# A helical minibinder against a Bacillota amidase

The target was a nicotinamidase-related amidase from Bacillota. Its site comprised two loops and the neighbouring helices, with exposed prolines and a leucine lying among histidines and acidic side chains.

Target sequence: MKTGLLIIDIQNDYFPGGKAELHHPLKALENAQVALKIFRKQRLPVIHVQHLSLQEEAGFFLPNTDGVKIHPEVQPLANEYLVQKHFPNSFLQSNLLDLLQKEQIQNLVVCGMMSHMCINATVRAARDFGFQITLLEDACATKDLIWNGKTIPASQLHESFMAALAHMYYADVVQTDQWLSSQ

Starting binder, 69 residues: MTYAEQYEEIIEASEEGKKVTAELIQKNLAEKEAGNDDEERKSIRSLLYRLYRSLEDVIDEAKELLRQQ

This is the structural model for those sequences.
């Protein structure tokens, strides 16, 4: 069973000084780098997903800005894949499924942003397509949401979505260190 | 000064520290993008990342302690 690394939306606007800075994005980045180094050492497929906002009103990931660029610490190599998307579900109107099928990938290790949005949407879709998912929860990050005047803290939002994905077996949700010790 | 006010001061100082640190991180990454990323710049960036994460941890803890006041 061939395994690929799927890095979702690790882009500059989510990092210090960006337009949509997340809660603890550098910790998530560090853990994503751990996975990236392992996949590169083992010469296994790496797929970078880059979100491009279609509307100026989004305020981040706008085309032709520094913010939309993939973070330099996870810079794609020439032999790695780049998939561009416009929706939270990385499969929607993209070449991701065709790429994964052509590479005969059946297992995905997933990391990136945001925990409740693109991670959640993509993991559920990948599972529905029949992929087996290992989700590195501490290589994911999100931000506070405001709902009806009440702040939902990023940490609670993150944990809720990780629990939900694990509960119904959409993903094997693990810490990066736990995953690393099994490699 | 009440304990609540002291926690608020720690949060304010730490948020200012994050702002300054973010600017330094951005400058460092700009040099990396320009092809200037020697071992010294990597060491500096590592320290800046550690500083930023430490400030985030302090803010999280201070906010929790403030909520308990």

Nothing was tested at the bench: all structures and effects on binding were computed predictions. Each design was made from, and compared with, the best one so far, called the reference.

## Contacts along both target loops

The first design had glycine in place of binder Ala22, which rested on target Pro16 from helix 1, and asparagine in place of Tyr49, which lay against target Leu26 and hydrogen-bonded to Glu73 from helix 2. Incorporating both was predicted to reduce affinity. Gly22 only grazed Pro16, Asn49 kept Leu26 but lost Glu73, and binder Gln26 lost its hydrogen bond to the target's Gly17 backbone. The smaller residues probably left the interface underfilled.

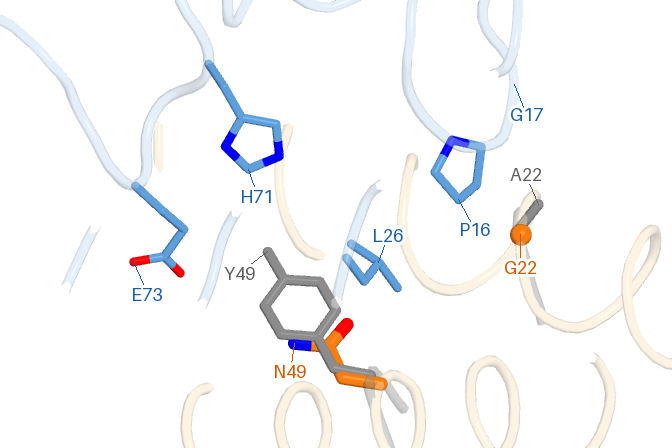
Asparagine in place of Tyr49 and glycine in place of Ala22, with old side chains gray, new ones orange, and target residues, including Pro16, Leu26 and Glu73, blue. Here and below, any dashes link polar atoms that lie close in one sampled model; the text counts only contacts that most of the models share.

Next came glycine in place of Leu29, glutamine in place of Glu33 and phenylalanine in place of Tyr49. On helix 1, Leu29 had touched target His71 and Pro72, and Glu33 had touched Pro72. For predicted binding, the combination was highly detrimental. No reliable bound arrangement emerged. Losing the leucine's packing or the tyrosine's hydroxyl could have been responsible.

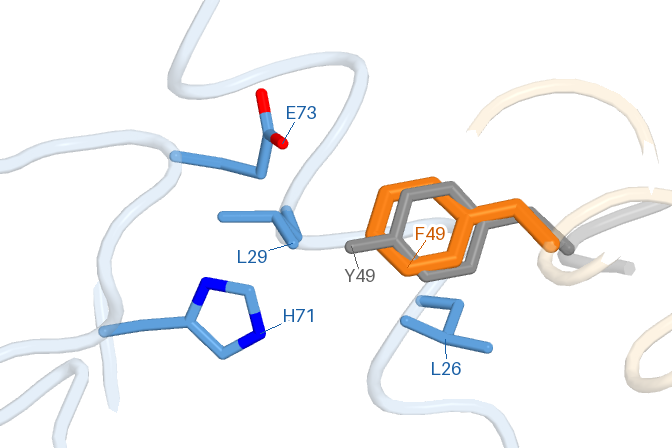
Phenylalanine in place of Tyr49, with target Leu26, His71 and Glu73.

Another design put methionine in place of Leu29, asparagine in place of Asp57 and histidine in place of Asp60. On helix 2, Asp57 had brushed target His24 and Asp60 had hydrogen-bonded to it. Modelled binding worsened sharply, and the binder's position became uncertain. Removing two acids near His24 was one plausible cause, and altered packing at position 29 another.

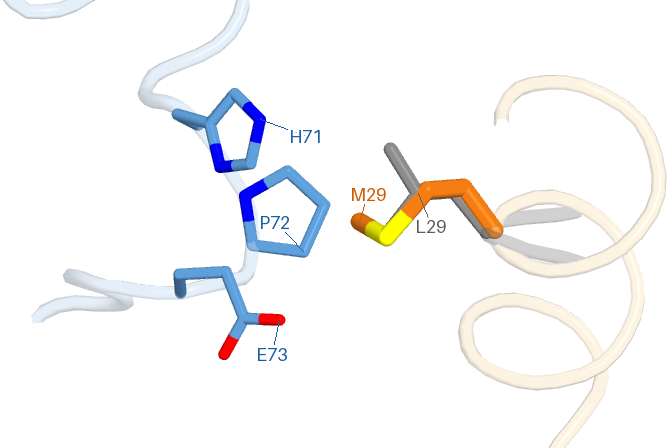
Methionine in place of Leu29, overlaid on the reference pose beside target His71, Pro72 and Glu73.

## The Glu21 and His24 edge, and helix 1

Leucine in place of Lys18 was paired with asparagine in place of Glu56. Lys18, on helix 1, had scarcely reached target Glu21. Glu56, on helix 2, had sat near that same acid while hydrogen-bonding to the backbone and side chain of target His24. These mutations were expected to reduce affinity greatly. The complex could not be modelled with confidence; asparagine may have been too short to keep the His24 bonds.

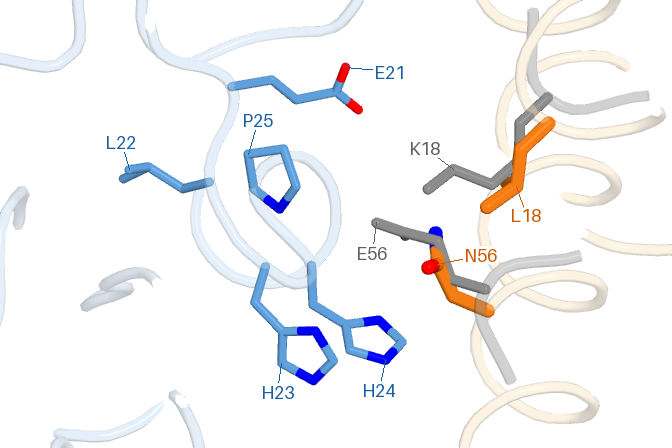
Asparagine in place of Glu56 and leucine in place of Lys18, with target Glu21, His23 and His24.

Lysine in place of Glu23 changed a helix 1 position with no lasting target contact. As far as computed binding went, the mutation was beneficial, and this design became the reference. Lys23 made no lasting contact either, so contacts did not explain the gain. A less negative binder may have suited the acidic site.

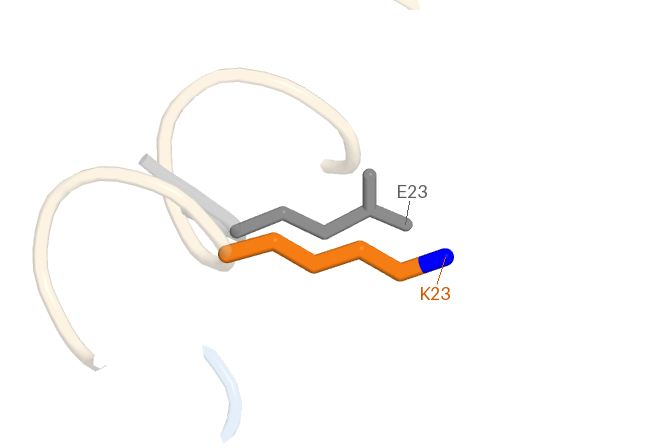
Lysine in place of Glu23, with no target residue near enough to draw.

The next design carried asparagine in place of Lys18, near target Glu21, and glutamine in place of Glu56, the partner of target His24. Predicted binding worsened greatly, leaving no dependable pose. Glutamine is about as long as glutamate, which suggested that charge mattered at position 56, beyond reach alone. However, both designs that replaced Glu56 also replaced Lys18, so neither position could be blamed by itself.

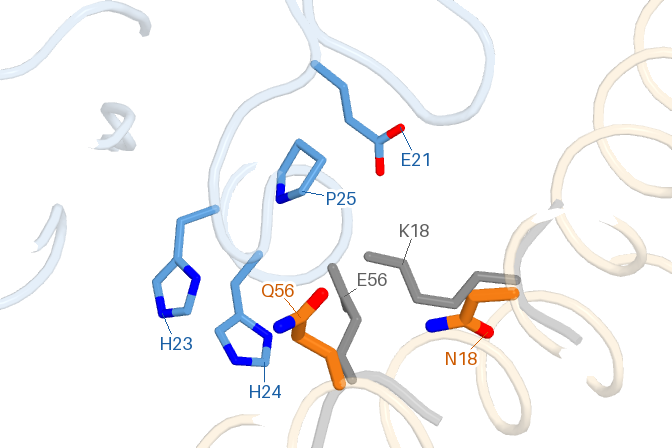
Glutamine in place of Glu56 and asparagine in place of Lys18, with target Glu21, His23 and His24.

## The Pro16 and Leu26 patch

Tryptophan in place of Tyr49 was tried alone, exchanging the ring that met target Leu26 and Glu73. Incorporating it was predicted to cut affinity severely. The binder could no longer be placed reliably. The position probably needed both tyrosine's shape and its hydroxyl, consistent with the poorer designs containing asparagine or phenylalanine there.

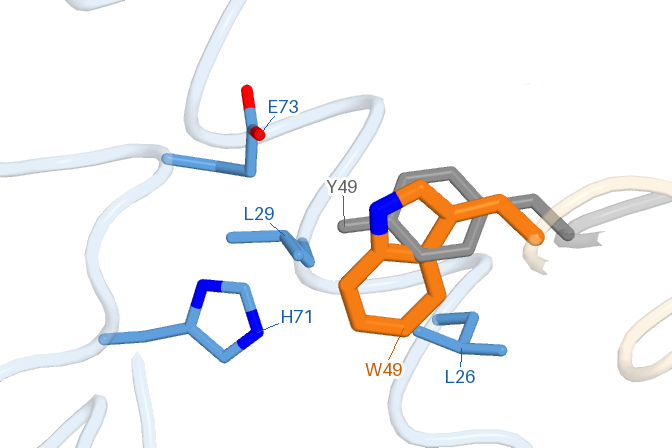
Tryptophan in place of Tyr49, with target Leu26, His71 and Glu73.

Proline in place of Lys18 came with leucine in place of Ala22, at the positions facing target Glu21 and Pro16, respectively. For modelled binding, the pair was strongly detrimental. No trustworthy contacts could be assigned. Proline may have disrupted helix 1, or leucine may have crowded Pro16.

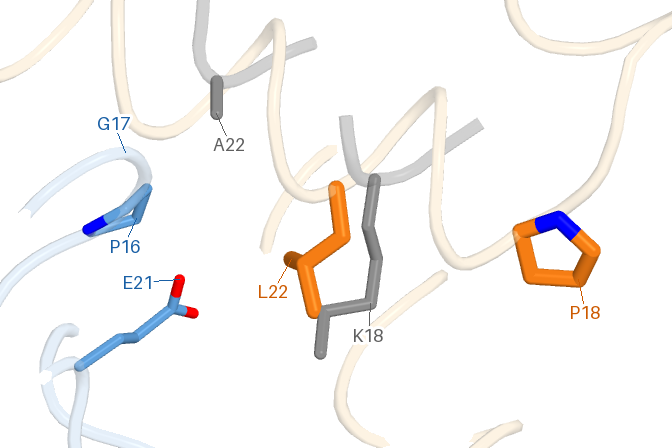
Leucine in place of Ala22 and proline in place of Lys18, overlaid on the reference pose beside target Pro16, Gly17 and Glu21.

One design combined isoleucine in place of Lys32, histidine in place of Arg45 and lysine in place of Tyr52. Lys32 had leaned on target Pro72. On helix 2, Arg45 had formed a salt bridge with target Glu73, while Tyr52 had spanned target Pro16 and Leu26 and hydrogen-bonded to Glu21. Computed binding became far worse, with no convincing placement. Losing the aromatic ring was a plausible cause, though it could not be separated from the other changes.

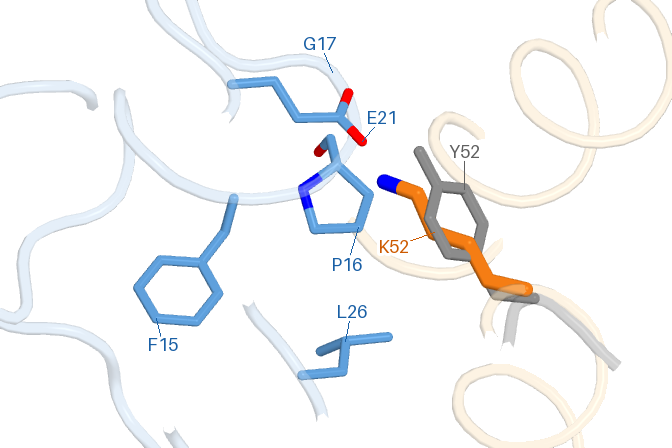
Lysine in place of Tyr52, overlaid on the reference pose beside target Pro16, Glu21 and Leu26.

## The rim at Gly17, Asp66 and Pro72

On helix 1, valine in place of Thr21 accompanied arginine in place of Gln26. Thr21 had no regular target partner, whereas Gln26 had lain against target Gly17 and hydrogen-bonded to its backbone. Together they were predicted to boost affinity, and both entered the reference. Arg26 kept the Gly17 contacts and added a salt bridge to target Asp66. That bridge was the likeliest explanation, although Val21, still without a partner, might have helped indirectly.

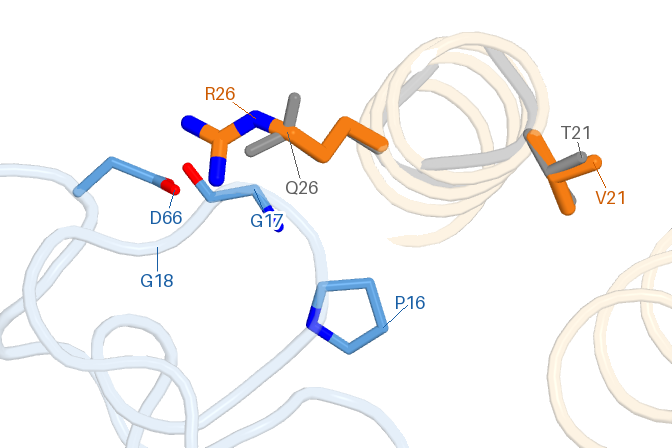
Arginine in place of Gln26 and valine in place of Thr21, with target Pro16, Gly17 and Asp66.

The following design had alanine in place of binder Gly17, methionine in place of Glu33 and, on helix 2, glutamine in place of Leu51. Only Glu33 had engaged the target, sitting in this reference near the like charge of Asp66. In terms of predicted binding, the set was beneficial, and all three were carried forward. Met33 settled against target Pro72, while the other two made no steady contact. Trading repulsion for nonpolar packing probably helped, and alanine may have stiffened helix 1.

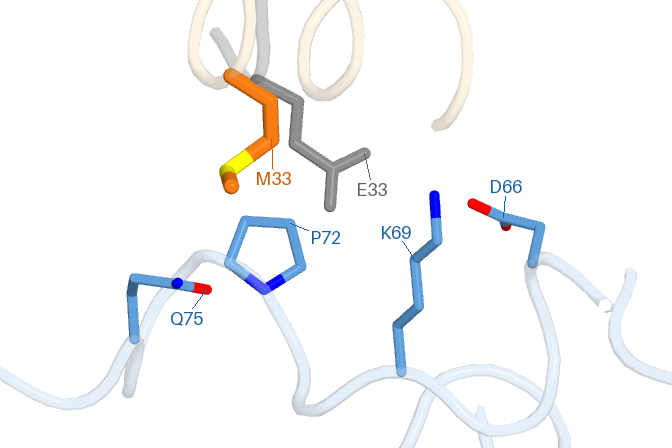
Methionine in place of Glu33, with target Asp66, Lys69, Pro72 and Gln75.

## The helical framework and its salt bridges

Alanine in place of binder Lys27 removed a helix 1 charge that had no stable target partner. Modelled binding held about level, and the reference was retained. Ala27 also lacked a partner, suggesting that the interface did not depend on this side chain.

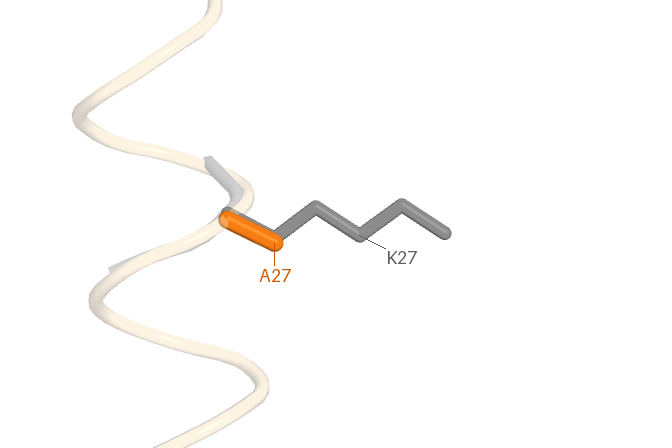
Alanine in place of binder Lys27, with no target residue within drawing range.

Methionine in place of Leu47 altered a helix 2 residue without persistent target contact. Incorporating it was predicted to leave affinity about the same, and it was not kept. Met47 gained no contact, and one nonpolar side chain presumably stood in for the other.

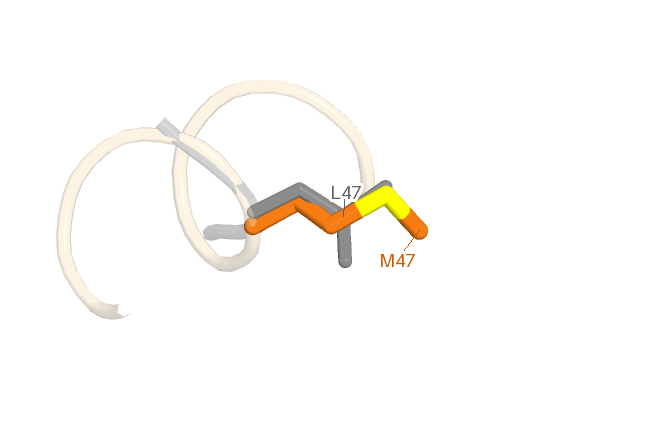
Methionine in place of Leu47, with no target residue close enough to show.

Proline in place of Tyr3 changed the start of helix 1, outside the interface. As far as computed binding went, it was roughly neutral, so the reference stood. Pro3 stayed off the target, though binder Arg45 gained some packing against target Glu73. Proline is often tolerated in a helix's first turn, which may have applied here.

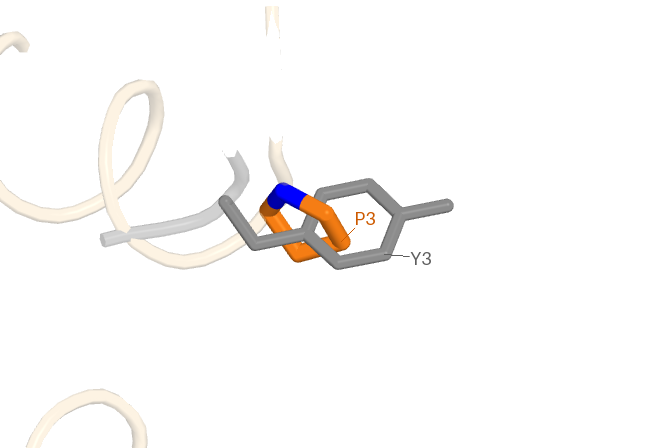
Proline in place of Tyr3, with no target residue near enough to draw.

Serine in place of Arg45 was combined with lysine in place of Arg53. Arg45 had paired with target Glu73, while Arg53 had bridged to target Glu30 and rested on Leu26 and Lys27. Predicted binding worsened. Ser45 had no steady partner, and Lys53 kept Glu30 and Leu26 but lost Lys27. Binder Tyr49 also let go of Glu73, and binder Leu29 shifted from target His71 to Asn12. A new salt bridge from binder Lys32 to Glu73, and Met33 packing against target Lys69, apparently did not compensate.

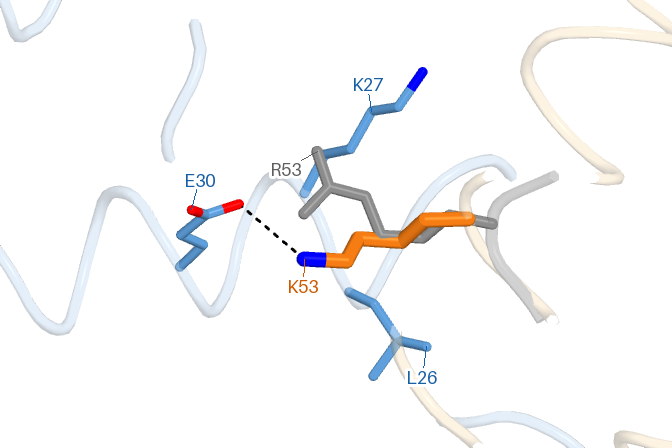
Lysine in place of Arg53, with target Leu26, Lys27 and Glu30.

## The whole interface

The best design carried Ala17, Val21, Lys23, Arg26, Met33 and Gln51, and was predicted to bind far better than the start, with a confidently modelled interface.

Its sequence: MTYAEQYEEIIEASEEAKKVVAKLIRKNLAEKMAGNDDEERKSIRSLLYRQYRSLEDVIDEAKELLRQQ

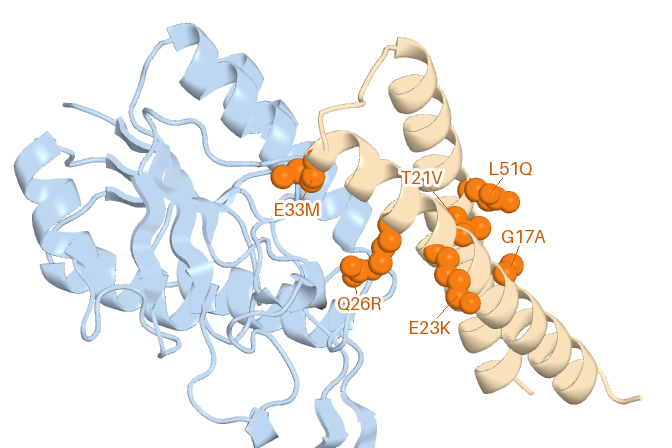
The whole final complex, with the target pale blue, the binder pale orange and side chains that differ from the start as orange spheres.

On helix 2, the predictions favored tyrosines at binder positions 49 and 52, covering target Leu26 and Pro16 while hydrogen-bonding to Glu73 and Glu21. Around them, they favored arginines at 45 and 53 for target Glu73 and Glu30, and acids at 56 and 60 for the target's His23 and His24 edge. On helix 1, they favored a small alanine at 22 against target Pro16, arginine at 26 for target Asp66, and Leu29, Lys32 and Met33 around target Pro72, with lysine at 23 outside the contacts.

Among the changes to avoid, only tryptophan at 49 was isolated. Combined mutations also argued, less directly, against removing the charges at 45, 56 or 60, losing the ring at 52, or putting glycine or proline in the middle of helix 1.